A nanobody against an ECF sigma factor

The starting design was a nanobody modelled against an ECF-subfamily sigma-70 factor of RNA polymerase from Actinomycetes. All structures and outcomes here are computational predictions, untested by experiment.

Target: MSAAEARTRFETLYRAHRAPVLAFLLRRTDQPADAADVLAEVFTTVWRRIDDVPDGDAALPWLFGVAHRSLANHSRGHRRRLRLVDALASALGRFTRTTAAGDHPVLDAALAELSDVDRTIVTLTAWEQRTPAEIAAILDLTPGTVRTRLHRARNRLRTALEEPSASRSAV

Starting nanobody: QVQLVESGGGLVQPGGRLRLSCAASGFTSSIFPYQWYRQSPGTERELVAAIFLLDGSTDYGDSVKGRFTISRDNAKTTVYLEMNSLKPEDTATYYCSAKIVLLDYWGRGTQVTVSS

Residues are numbered sequentially along each chain, without an antibody numbering scheme. The binder's CDR3 lay against the target's helices, with Leu102 among Val122, Thr125, Ala126, Leu150 and Arg154. CDR1 ran along target residues Ala160 to Glu163, while CDR2 and part of the framework met the stretch from Leu84 to Thr99. Each design was built from the current lead, the best design up to that point.

1. Phe52Trp enlarged a CDR2 ring that rested on the target's Asp86, Phe95 and Arg97. The design was far inferior by the score. No reliable pose emerged, perhaps because the indole was too large for that space.

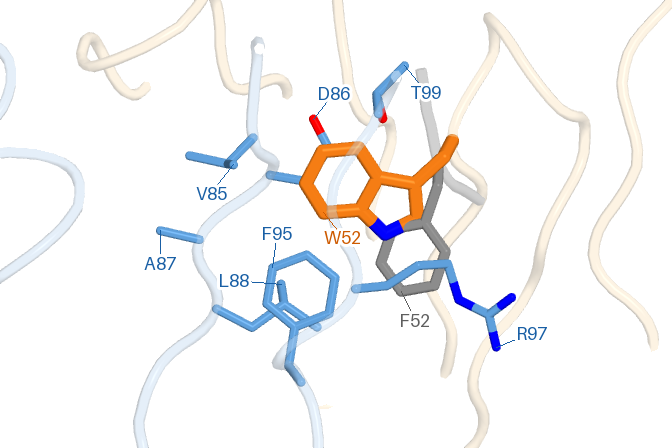
Phe52Trp overlaid on the earlier pose near target Asp86, Phe95 and Arg97, with the old side chain gray, the new one orange and target residues blue. These views use one predicted model apiece and draw its polar contacts as dashes; the text counts only contacts that most of the models share.

2. Leu102Val shortened the CDR3 side chain lying among target Val122, Thr125, Ala126, Leu150 and Arg154. The modelled interface improved, and this became the current lead. Valine kept all those neighbours except Ala126, and its backbone gained a hydrogen bond to Arg154. A compact hydrophobic group may settle more easily into this largely nonpolar site.

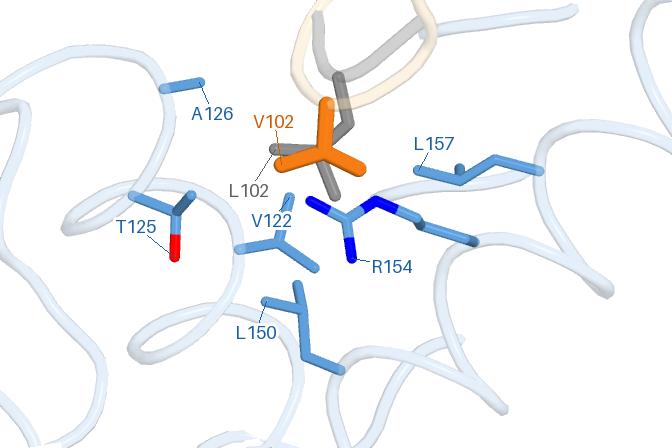
Leu102Val among target Val122, Thr125, Ala126, Leu150 and Arg154.

3. Thr28Ile and Ser29Ala were made together in CDR1. The threonine had hydrogen-bonded to the target's Leu161 backbone and lain against residues 161 to 163, whereas the serine only grazed target His104. The modelled interface deteriorated sharply. The binder shifted, neither new residue held a contact, and its Gly26 lost a backbone bond to target Glu163. Removal of the threonine hydroxyl is a plausible cause, though this pair did not isolate it.

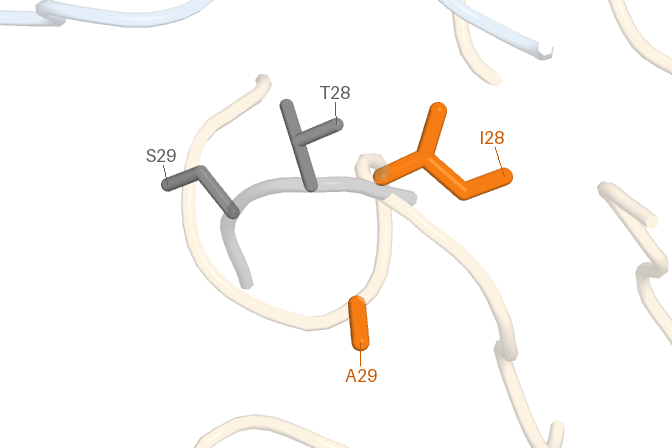
Thr28Ile and Ser29Ala, with the old binder overlaid on the new pose and no target residue close enough to draw.

4. Ser29Gly removed the side chain that brushed target His104. The score was essentially unchanged, and the current lead stayed. Glycine made no lasting contact, and the binder's Thr28 stopped touching target Glu162 and Glu163, so the serine and those packing contacts appeared dispensable.

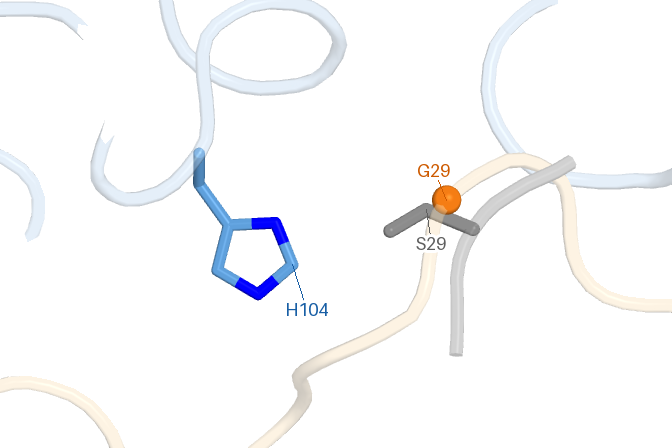
Ser29Gly beside target His104.

5. This design combined Pro33Met, Phe52Arg and Val102Leu. The proline had no stable target contact, the phenylalanine lay against target Arg97, and the valine occupied the site around target Val122 and Leu150. By the score it was much inferior, and no dependable pose was found. Arginine beside Arg97 could be repelled, but the three effects cannot be separated.

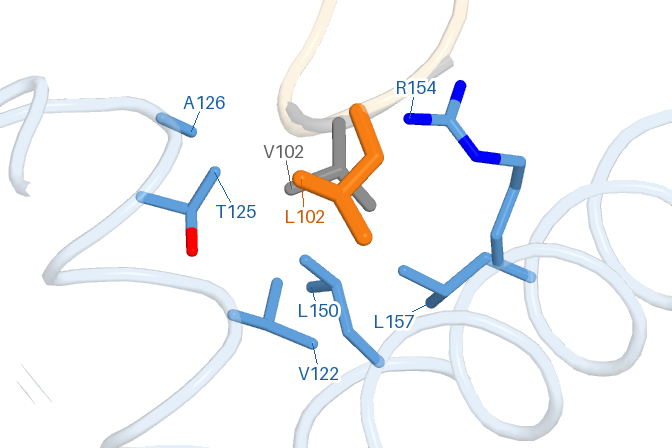
Val102Leu with target Val122, Thr125, Leu150 and Arg154.

6. Pro33His was tried alone, at a CDR1 position that did not consistently touch the target. A large deterioration of the modelled interface followed. Histidine found no partner either, but the pose moved, taking the binder's Phe32 off target His104 and Leu161, and its Phe52 off target Arg97. Proline restricts the backbone and probably helped to shape the loop.

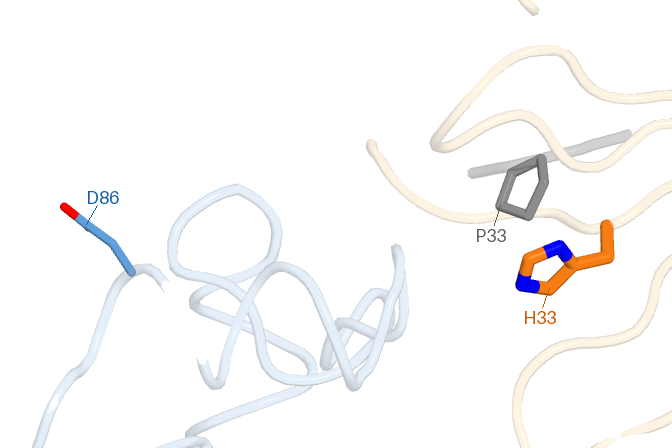
Pro33His near target Asp86.

7. Thr28Phe put an aromatic ring in place of the threonine bonded to the target's Leu161 backbone. This design was markedly inferior by the score. The ring made no steady contact, the binder moved, and the bond from its Gly26 to target Glu163 broke. As with isoleucine, a larger nonpolar side chain apparently could not replace a small hydrogen-bonding one.

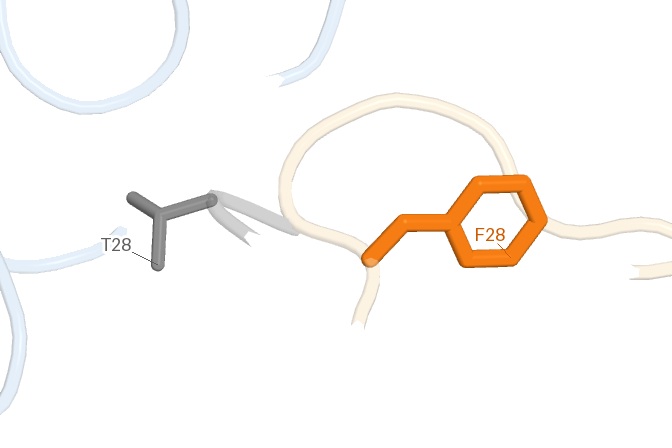
Thr28Phe, with the old binder overlaid on the new pose and no target residue within drawing range.

8. Thr58Glu accompanied Val102Tyr and Leu103Tyr. Thr58 in CDR2 had no regular partner, Val102 sat between target Val122, Leu150 and Arg154, and Leu103 lay along target Arg154, Leu157 and Arg158. The modelled interface deteriorated severely, leaving no trustworthy pose. Two tyrosines may have crowded the helical surface, although the added charge could also have contributed.

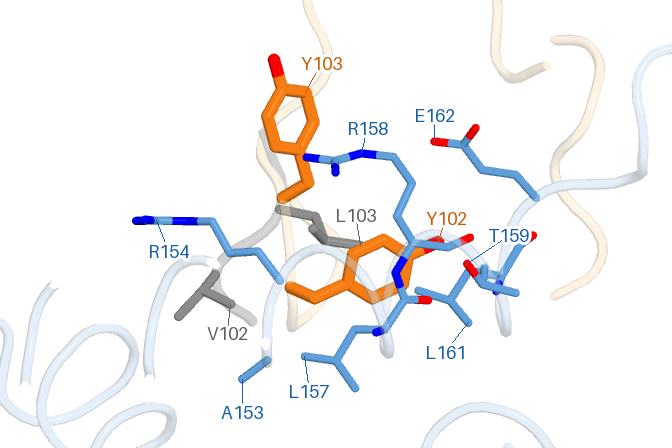
Val102Tyr and Leu103Tyr overlaid on the earlier pose, near target Arg154, Leu157, Arg158 and Leu161.

9. Ile100Leu moved the branch point of a CDR3 side chain touching target Leu107 and Leu161. The result was inferior by the score. Leucine reached only Leu107, while the binder's Leu103 picked up Leu161. Since the two isomers are similarly hydrophobic, shape was the likely difference.

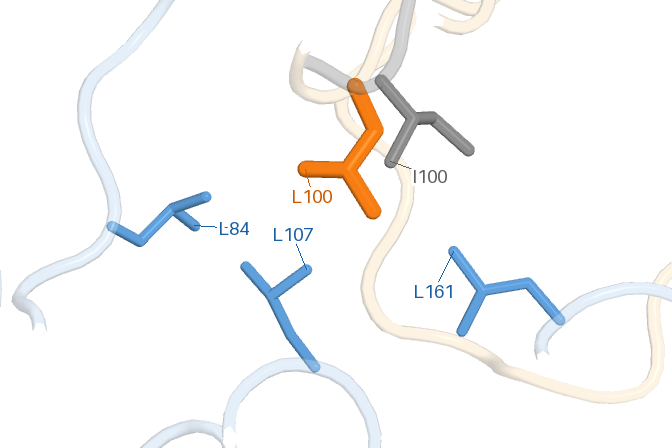
Ile100Leu with target Leu84, Leu107 and Leu161.

10. Phe32Ser exchanged a CDR1 ring lying on target His104 and Leu161 for a small polar group. The modelled interface deteriorated. In a shifted pose, serine just reached target Arg97 and Thr98, and the binder's Asp59 formed a salt bridge with Arg97, but Gly26 and Thr28 lost their backbone-to-backbone bonds with the target. Hydrophobic bulk here may help hold CDR1 in position.

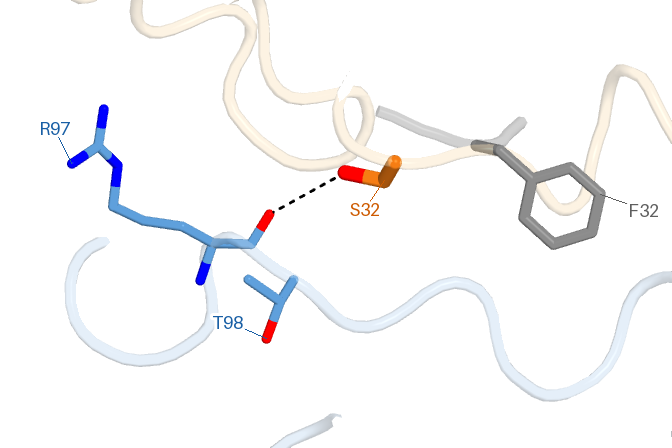
Phe32Ser near target Arg97 and Thr98, with the old binder overlaid on the new pose.

11. Phe27Tyr added a hydroxyl to a CDR1 ring that only skimmed target Leu161 and Glu163. The design scored as far inferior and could not be placed with confidence. Such light contacts do not explain this; possibly the ring supports the loop in a space that cannot accept a polar tip.

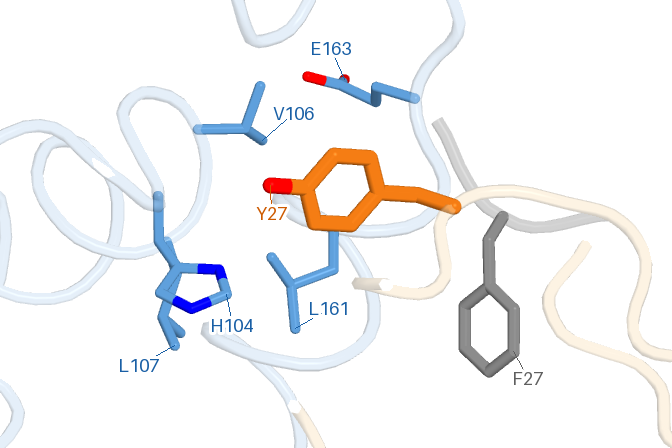
Phe27Tyr with target His104, Val106, Leu107, Leu161 and Glu163.

12. Leu54Glu in CDR2 was paired with Tyr105His in CDR3. The leucine had touched target Asp103, and the tyrosine both rested on and hydrogen-bonded to target Glu162. The modelled interface deteriorated greatly, with no credible pose. A carboxylate next to Asp103 may have been repelled, and histidine offers less surface than tyrosine, but neither was tested alone.

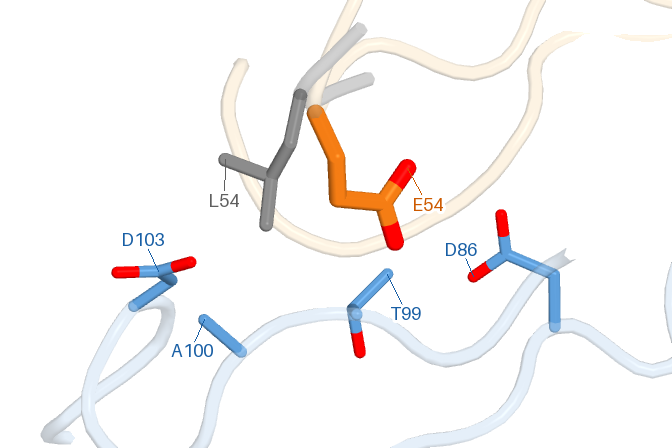
Leu54Glu overlaid on the earlier pose, near target Asp86, Thr99 and Asp103.

13. Phe32Leu and Tyr105Trp changed two aromatics, the first touching target His104 and Leu161, the second bonded to target Glu162. The pair was superior by the score and became the current lead. Tryptophan kept the Glu162 hydrogen bond and also covered Leu161, while Leu32 barely reached His104 and the binder's Ile100 left Leu161. The indole may have taken over that hydrophobic contact, though credit belongs to the pair.

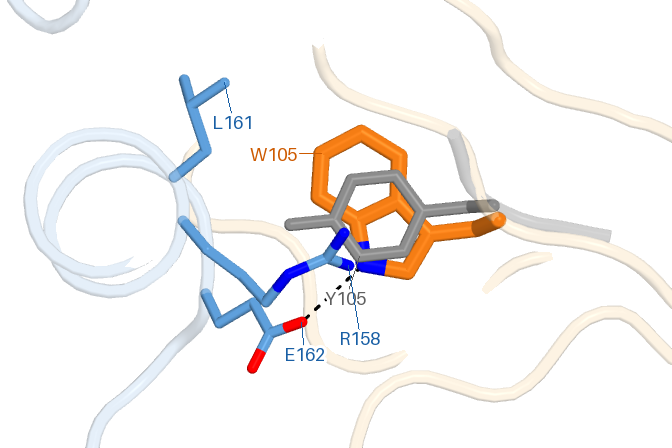
Tyr105Trp with target Arg158, Leu161 and Glu162.

14. Leu54Asn came with two reversions, Val102Leu and Trp105Tyr. Leu54 had lain on target Asp103, Val102 in its helical site, and Trp105 on target Leu161 and Glu162. The modelled interface deteriorated. Asparagine bonded to the target backbone at Ala100 and Ala101, but Leu102 no longer packed against target Arg154, despite keeping the backbone bond, and tyrosine lost Leu161. The reversions plausibly outweighed any gain, leaving asparagine's own effect unknown.

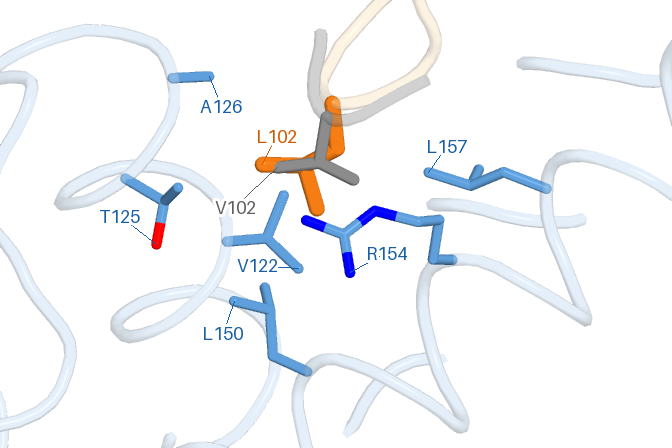
Val102Leu among target Val122, Thr125, Ala126, Leu150 and Arg154.

15. Phe27Val and Leu54Tyr replaced the ring grazing target Leu161 and Glu163 and the leucine on target Asp103. By the score, the design was inferior by a wide margin. The pose shifted, valine met target Glu162, tyrosine had no stable partner, and Gly26 and Thr28 lost bonds to the target backbone. This again suggested a supporting role for Phe27, although the tyrosine may share responsibility.

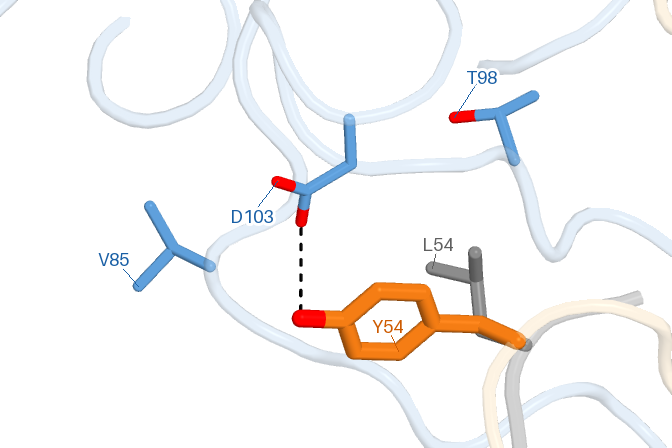
Leu54Tyr near target Val85, Thr98 and Asp103.

16. Ile31Asn, Leu103Val and Asp104Glu were introduced together. Ile31 had brushed target His104, Leu103 had spanned target Arg154, Leu157, Arg158 and Leu161, and the backbone of Asp104 had bonded to Arg158. The modelled interface improved, and all three were retained. Asn31 made a backbone hydrogen bond to His104, Val103 touched only Leu157 and Arg158, and Glu104 preserved the Arg158 bond. The binder's Leu47 gained target Leu88, while its Leu54 left target Asp103. These contacts single out no one cause.

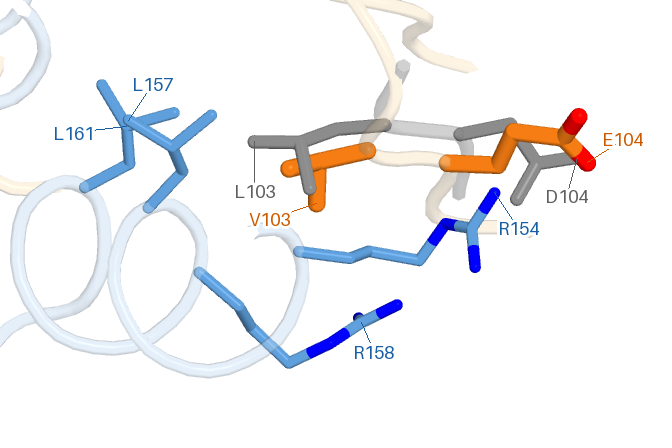
Leu103Val and Asp104Glu with target Arg154, Leu157, Arg158 and Leu161.

Design 16 was the best overall, far superior to the start by the score and with a confidently predicted interface. It carried Ile31Asn, Phe32Leu, Leu102Val, Leu103Val, Asp104Glu and Tyr105Trp.

Final nanobody: QVQLVESGGGLVQPGGRLRLSCAASGFTSSNLPYQWYRQSPGTERELVAAIFLLDGSTDYGDSVKGRFTISRDNAKTTVYLEMNSLKPEDTATYYCSAKIVVVEWWGRGTQVTVSS

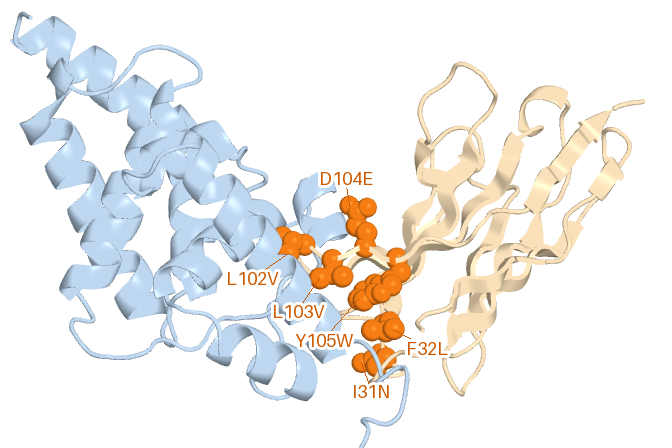
The final complex, with the target pale blue, the binder pale orange and side chains that differ from the start as orange spheres.

Against this target, the predictions favor compact hydrophobic side chains in CDR3: isoleucine at 100 against target Leu107, valine at 102 between target Val122, Leu150 and Arg154, and valine or leucine at 103 along target Leu157 and Arg158. At 105 they favor a large aromatic that can hydrogen-bond to target Glu162, with tryptophan also covering Leu161. CDR1 fared best with Gly26 and Thr28 bonded to the target backbone between Ala160 and Glu163, apparently supported by Phe27, Pro33 and a hydrophobic residue at 32. In CDR2, phenylalanine at 52 suited the surface around target Asp86 and Leu88.

The predictions argue against larger nonpolar residues at 28, tyrosine at 27, serine at 32, histidine at 33, leucine at 100 and tryptophan at 52. Arginine at 52, glutamate at 54 and tyrosines at 102 and 103 are also suspect, although they were seen only in combinations.